Student: The target is aminoacyl carrier protein 2 from Bradyrhizobium diazoefficiens: MHNTAINVQNRVLSVVRSVLQQNAISADVHPESRLVDIGLSSMGMVELMLKVEAEFDLILPQFEITPENFRSVKAMERMILNQLGSGSG

The starting design is an 89-residue minibinder: SSESLRRRFDRLRESAEREFEAAAERAIREGLSEEELIEALKRIERAARERAEKLLANAGEEGRRLARRLENFLTYMLGLKLEEVEEAA

The predicted pose of the binder on its target:
């Protein structure tokens, strides 16, 4: 349980850092950091959504595709854990 | 081929991105009302969905996966562009 949550958070952090690097943003990211405050553009947020889906092999339900759910690593982690738990697979 | 399908899908997505960006820029530049902006963004969504339906009609399981990714992208971009313009006003 705890190891699964830590695994998801670390994987999301890694994806976020990759997106920041590709957009030439040099910033420390913590789980509660608001990604728009770090300087990630709307295009960067879309890229992040797509990379998160690819990283976890997920197709997110449309109701989960909200700016709130992609606001921070913590928000994305919570969303992903809900998806993985409901998928049982 | 599936690589050809993904390439055409990427081109469709990139075209929609440009249209979303242009609509947001126009809204800020011309002072469009929220209703005018929503109408423009929804028109872009509908056009992209229509193109995707035609592109993916015979693409099977991969096509359905790509169609769902496009729906998530369109939903997220529309929300982000609405926020971006509202904050600039």
């Amino acid at each position: 349980m705890h190891n699964t949550a830590i695994n998801v958070q670390n994987r999301v952090l890694s994806v976020v850092r990759s997106v920041l690097q590709q957009n030439a943003i040099s910033a420390d990211v913590h789980p509660e950091s608001r990604l728009v405050d770090i300087g990630l553009s709307s295009m960067g947020m879309v890229e992040l959504m797509l990379k998160v889906e690819a990283e976890f092999d997920l197709i997110l339900p449309q109701f989960e595709i909200t700016p709130e759910n992609f606001r921070s690593v913590k928000a994305m982690e919570r969303m992903i854990l809900n998806q993985l738990g409901s998928g049982s697979g | 081929s599936s690589e050809s399908l993904r390439r055409r899908f990427d081109r469709l997505r990139e075209s929609a991105e440009r249209e979303f960006e242009a609509a947001a820029e126009r809204a800020i530049r011309e002072g469009l009302s929220e209703e005018e902006l929503i109408e423009a963004l929804k028109r872009i969504e509908r056009a992209a969905r229509e193109r995707a339906e035609k592109l993916l009609a015979n693409a099977g399981e991969e096509g359905r996966r790509l169609a769902r990714r496009l729906e998530n992208f369109l939903t997220y971009m529309l929300g982000l562009k609405l926020e971006e313009v509202e904050e600039a006003a």

What does the site look like?

Tutor: The target's helices supply nonpolar Met43, Met45, Val46, Met49, Leu50 and Pro67, polar Ser42 and Gln62, and charged Glu53 and Arg71. Its loops add Ile59, Leu60, Ile65 and Thr66. All structures and binding outcomes here are computed, and none has been measured.

Student: What does M77W, in the binder's third helix, do?

Tutor: It is predicted to bind about as well as the start, which stays the best design so far. The start has no reliable placement on the target. Trp77 is modelled against target Ser42, Met43 and Val46, but these contacts bring no clear gain.

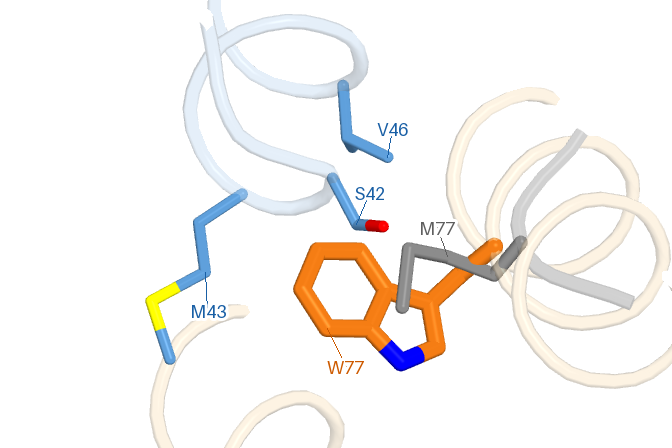
M77W beside target Ser42, Met43 and Val46, with the old side chain gray, the new one orange and target residues blue. Dashes in these pictures mark polar contacts in a single prediction; some don't hold up in repeat predictions, and the text doesn't count them.

Student: What about E17Y in the first helix, with N72P and Y76F in the third?

Tutor: The combination is computed to be probably unfavorable, and is set aside. Proline may disrupt the third helix, but the placement is too uncertain for contacts to explain anything.

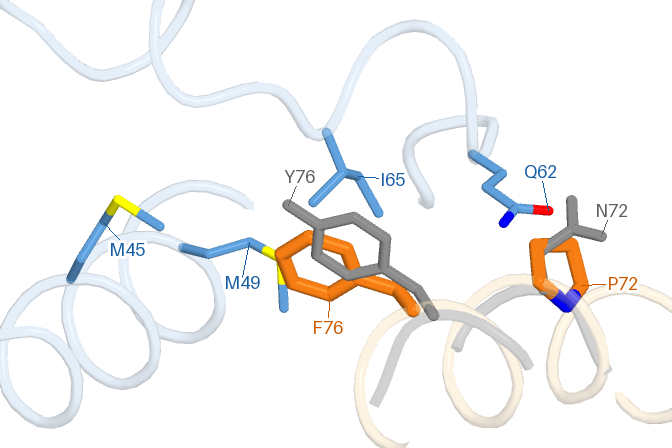
Y76F and N72P near target Met45, Met49, Gln62 and Ile65, with the old binder laid onto the new pose.

Student: And R68M, Y76I and E84T, all in the third helix?

Tutor: This design is predicted to bind worse than the start. It gives up two charges and an aromatic ring, and with no dependable pose, the cause is unclear.

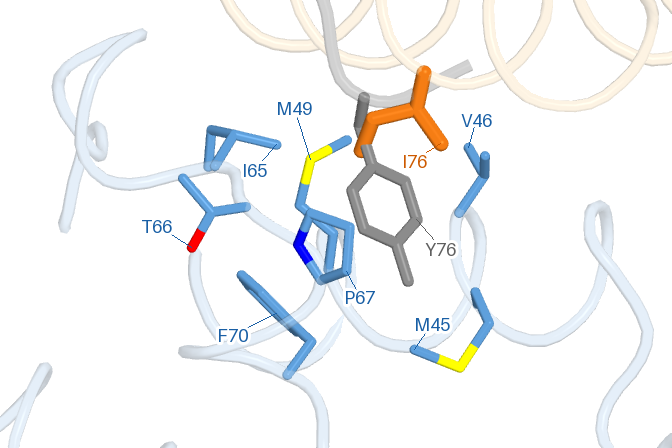
Y76I among target residues including Met45, Met49, Ile65 and Pro67.

Student: How do E17I, R69E and N72G fare?

Tutor: They are predicted to bind more weakly, with some doubt, so the start stays. Glycine could loosen the third helix, though that is an inference from chemistry alone, since the docking remains unresolved.

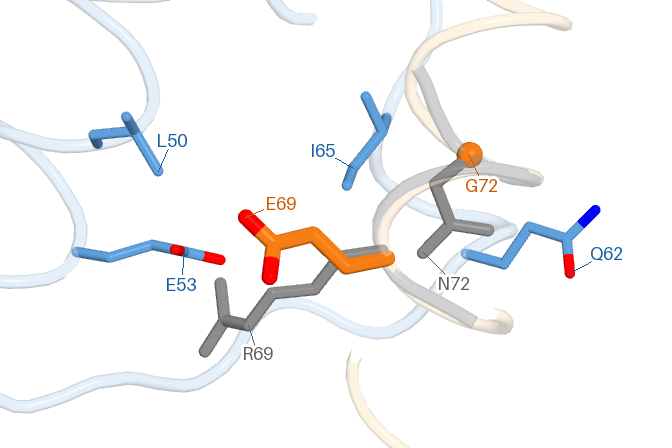
N72G and R69E near target Leu50, Glu53, Gln62 and Ile65, with the old binder overlaid on the new pose.

Student: Suppose E21L, in the first helix, comes with R68F and L80Q in the third?

Tutor: That is computed to be unfavorable against the start. Two charged residues become nonpolar and a leucine becomes polar, but no trustworthy interface shows which matters.

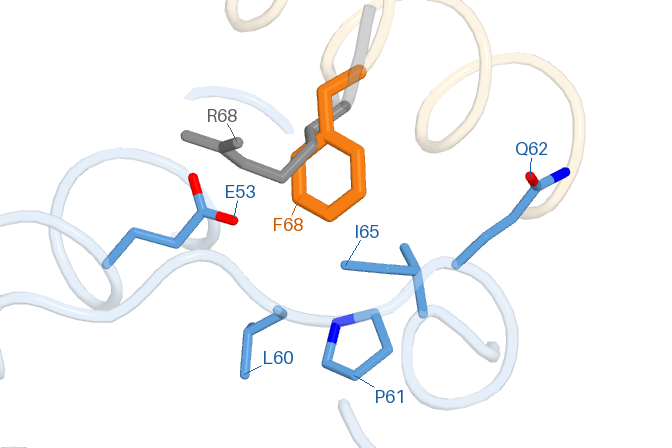
R68F near target Glu53, Leu60, Gln62 and Ile65, with the old binder superimposed on the new pose.

Student: What of L5S, early in the first helix, with T75M and Y76D?

Tutor: This design is also predicted to bind worse, and is dropped. Serine and aspartate suit helices less well than the residues they replace, which might contribute, but there are no reliable contacts to consult.

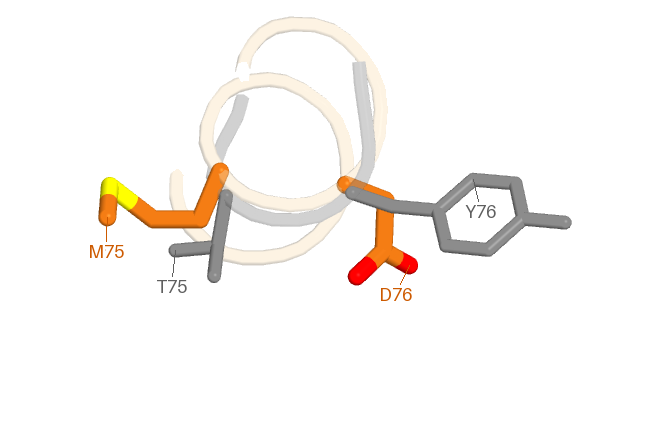
Y76D and T75M, with the old binder laid onto the new pose and no target residue close enough to draw.

Student: And E17I alone?

Tutor: Predicted binding is essentially unchanged, so Glu17 stays. Replacing this acid with a branched nonpolar side chain leaves the binder's placement unsettled.

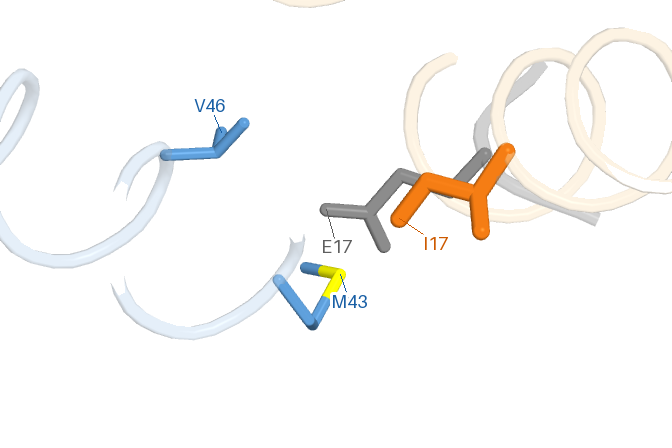
E17I beside target Met43 and Val46.

Student: What does E21I do, one helical turn along?

Tutor: It is predicted to bind far more tightly and becomes the best design so far. The binder now has a defined pose, yet Ile21 makes no consistent contact with the target. The effect may be indirect, perhaps through how the binder's own helices pack.

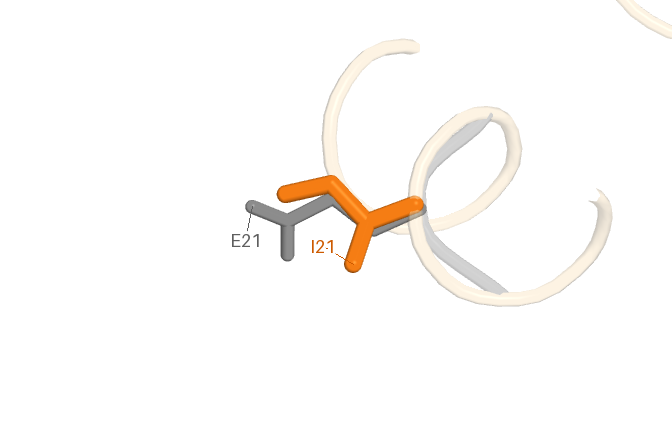
E21I, with the old binder overlaid on the new pose and no target residue near enough to show.

Student: With Ile21 carried forward, what about M77T?

Tutor: It is computed to be neutral and is not kept. Met77 rests on target Ser42, which the shorter threonine only grazes. Elsewhere, binder Phe9 and Phe73 meet target Met43 and Ser42, respectively, and binder Arg69 pairs with target Glu47, possibly offsetting that loss.

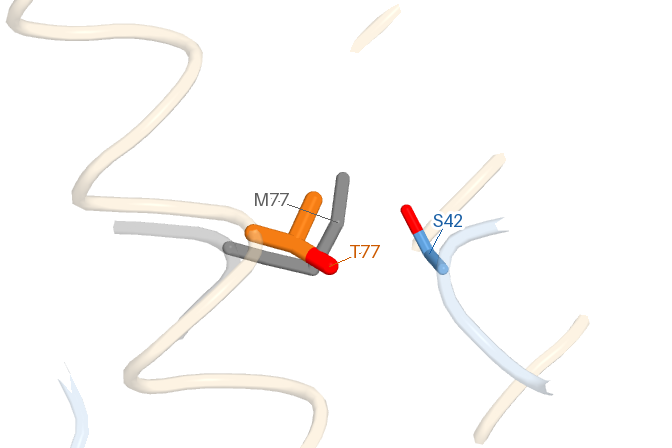
M77T beside target Ser42.

Student: And E71S, in the third helix?

Tutor: The design is predicted to bind about equally well, so Glu71 remains. Serine hydrogen-bonds to target Gln62, which glutamate hardly reaches. However, the pose shifts: the first helix gains packing on target Met43 and Leu50, while the third loses packing on target Leu50, Ile65 and Thr66. The exchanges seem to cancel.

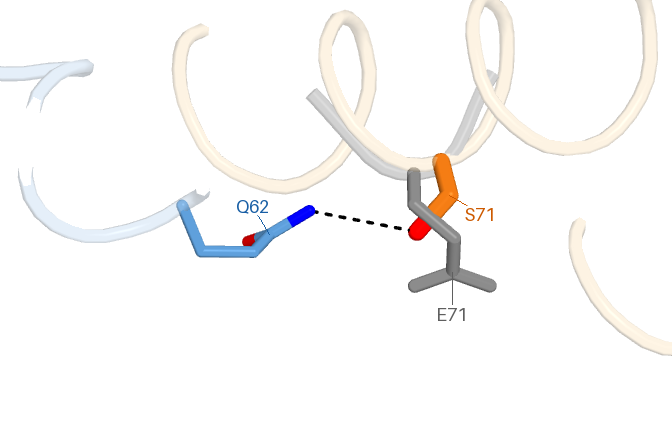
E71S beside target Gln62, with the old binder superimposed on the new pose.

Student: How about R13M and E17T in the first helix?

Tutor: The pair is computed to be unfavorable and is discarded. Met13 lies against target Met43 as Arg13 does, but Thr17 loses Glu17's hydrogen bond to target Ser42 and just brushes target Met43. Despite some gains elsewhere, binder Asn72 also leaves target Ile65, and binder Glu83 nears the like-charged target Glu68. Any of these could contribute.

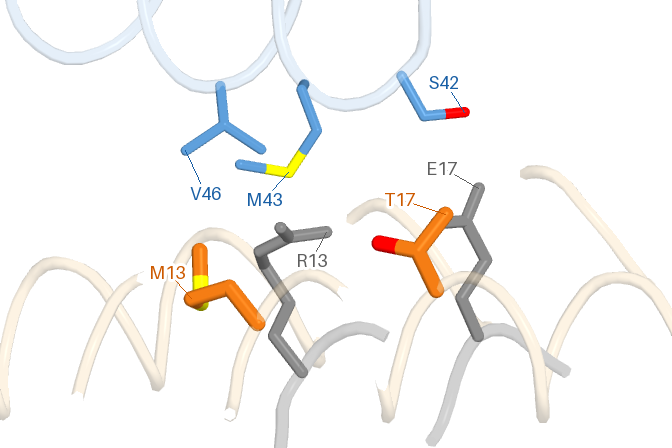
R13M and E17T near target Ser42, Met43 and Val46.

Student: What happens with I21E and N72I?

Tutor: This design is predicted to bind far better, making it the best design so far. Asn72 hydrogen-bonds to target Gln62 and touches target Ile65. Ile72 gives up that bond and nestles against target Val46, Met49, Leu50 and Ile65, a greasy patch that suits a hydrocarbon better than an amide. Position 21 still has no lasting target contact. Since it returns to glutamate, N72I is the only difference from the start, so Ile21 is not required for a well-predicted complex.

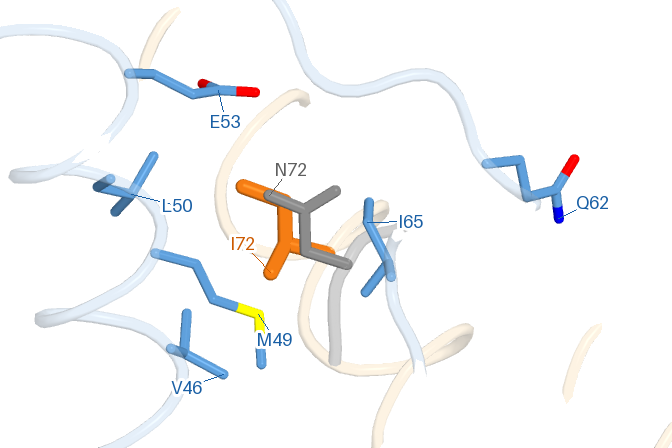
N72I among target Val46, Met49, Leu50, Glu53, Gln62 and Ile65.

Student: From there, what do R69K, Y76I and E83A do along the third helix?

Tutor: They are predicted to bind far more weakly, and none is kept. Beforehand, Arg69 bridges to target Glu47 and leans on target Leu50, Tyr76 covers target Met45, Met49 and Pro67, and Glu83 pairs with target Arg71. Afterward, no credible pose remains. Losing the broad ring and the acid are plausible causes, but the three changes cannot be separated here.

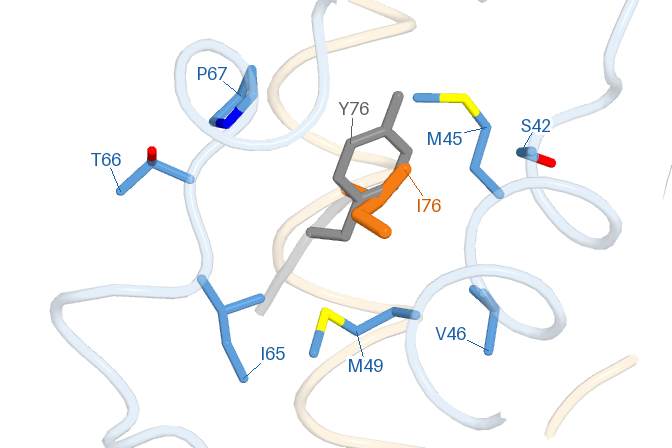
Y76I among target residues including Met45, Met49, Thr66 and Pro67.

Student: And E83D by itself?

Tutor: It is computed to be unfavorable, so Glu83 stays. Aspartate keeps the charge but is one carbon shorter, and sits on target Pro67 instead of forming the salt bridge with target Arg71. Reach therefore seems to matter. Binder Arg69 also loses its salt bridge, and new contacts with target Gln62 and Ser42 apparently do not compensate.

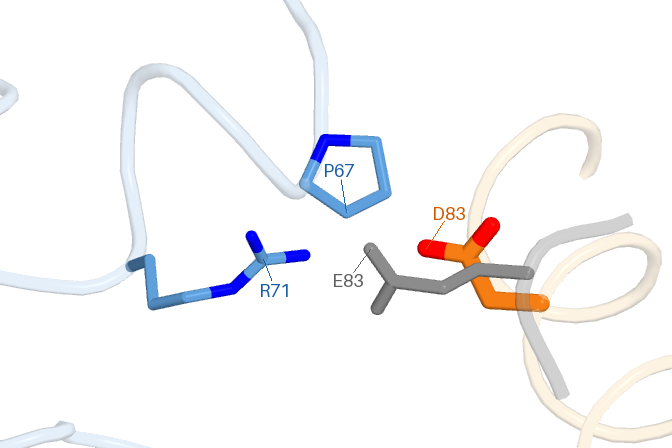
E83D beside target Pro67 and Arg71.

Student: What about R13V, E17Y and Y76F?

Tutor: Predicted binding is much the same, and the changes are not adopted. Val13 maintains the contact with target Met43, while Tyr17 only skims target Ser42, without Glu17's hydrogen bond. Phe76 covers target Met45, Met49 and Pro67 as tyrosine does, plus target Thr66. This suggests the ring matters more than its hydroxyl, although gains and losses could mask each other.

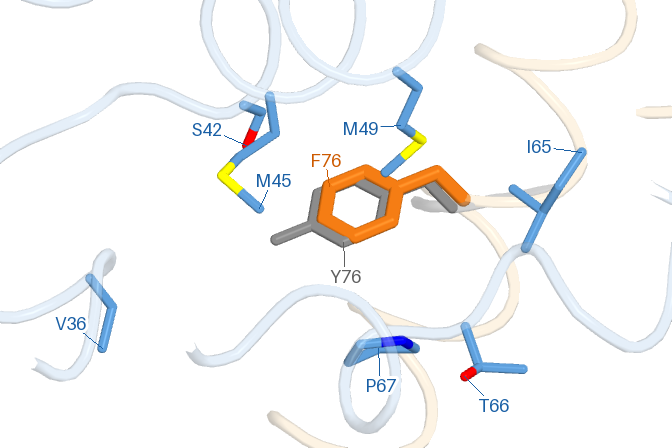
Y76F among target residues including Met45, Met49, Thr66 and Pro67.

Student: How does R68Y compare?

Tutor: It is computed to make little difference, leaving Arg68 in place. Arginine forms a salt bridge with target Glu53 and a hydrogen bond to the backbone of target Leu60. Tyrosine instead hydrogen-bonds to that glutamate and lies against it and target Leu50. It appears a fair trade, even with binder Arg69 losing its salt bridge.

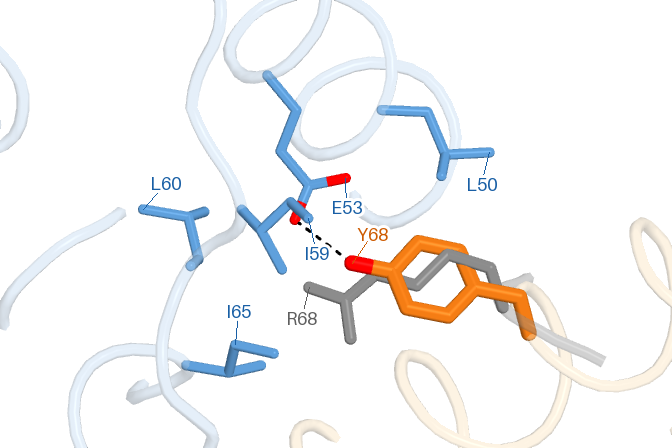
R68Y near target Leu50, Glu53, Ile59, Leu60 and Ile65.

Student: And I72A?

Tutor: The alanine design is predicted to bind worse, so Ile72 is retained. A lone methyl group scarcely reaches target Val46, Met49 and Ile65 and misses target Leu50. Nearby, binder Phe73 leaves target Met43 and binder Arg69 loses its salt bridge. This supports the idea that position 72 needs enough nonpolar bulk to fill the patch.

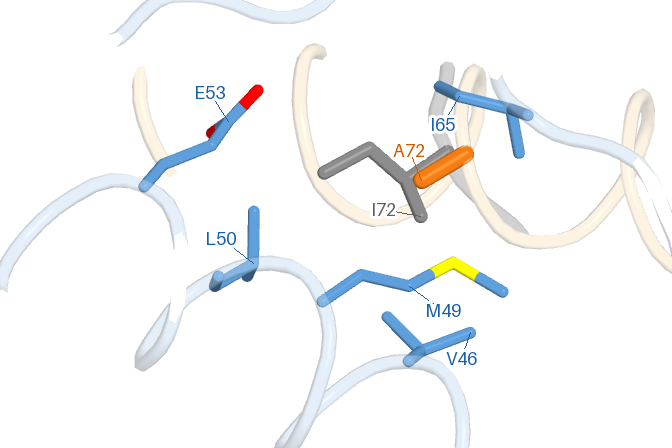
I72A among target Val46, Met49, Leu50, Glu53 and Ile65.

Student: What do R69E, L78S and K81M do, all in the third helix?

Tutor: Together they are predicted to bind more tightly, giving a new best design so far. Glu69 gives up arginine's salt bridge with target Glu47, keeps touching target Leu50 and adds target Met43, which binder Phe73 releases. Positions 78 and 81 have no persistent target contact before or after. These contacts do not readily explain the gain, and no single change can take the credit.

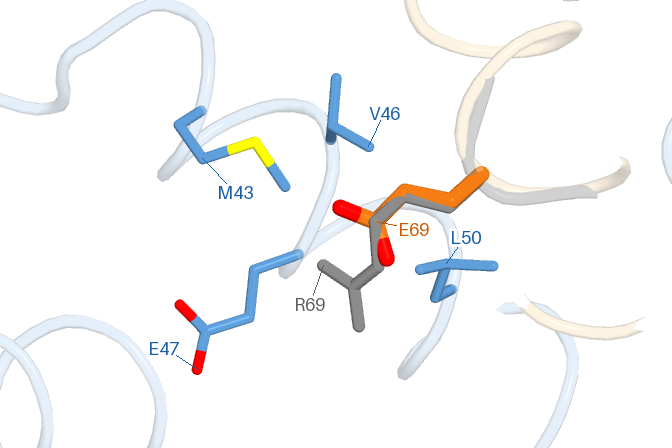
R69E near target Met43, Val46, Glu47 and Leu50.

Student: Which design is best overall?

Tutor: The one carrying R69E, N72I, L78S and K81M: SSESLRRRFDRLRESAEREFEAAAERAIREGLSEEELIEALKRIERAARERAEKLLANAGEEGRRLARELEIFLTYMSGLMLEEVEEAA

It is predicted to bind far better than the start, with a confidently modelled interface.

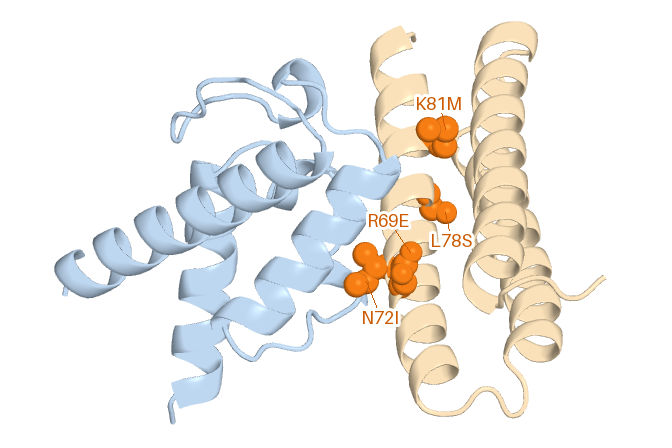
The whole final complex, with the target pale blue, the binder pale orange and side chains that differ from the start as orange spheres.

Student: So what does this target want from a binder?

Tutor: The predictions favor a helix that presents a nonpolar center with polar partners around it. The clearest preference is for a bulky aliphatic residue, Ile72, against target Val46, Met49, Leu50 and Ile65. An aromatic ring at binder position 76, tyrosine or apparently phenylalanine, covers target Met45, Met49, Thr66 and Pro67. Binder Glu69, Phe73 and Leu80 extend the packing, and Arg13 reaches target Met43 from the first helix.

At the rim, the predictions favor a long acid, binder Glu83, facing target Arg71, and a hydrogen-bond donor, arginine or tyrosine at binder position 68, facing target Glu53. Binder Glu17 and Thr75 hydrogen-bond to target Ser42 and Gln62, respectively, though their separate value is unclear.

The predictions disfavor shrinking Ile72 or shortening Glu83. Every design without a ring at position 76 is also predicted to bind worse, although each carries other changes too.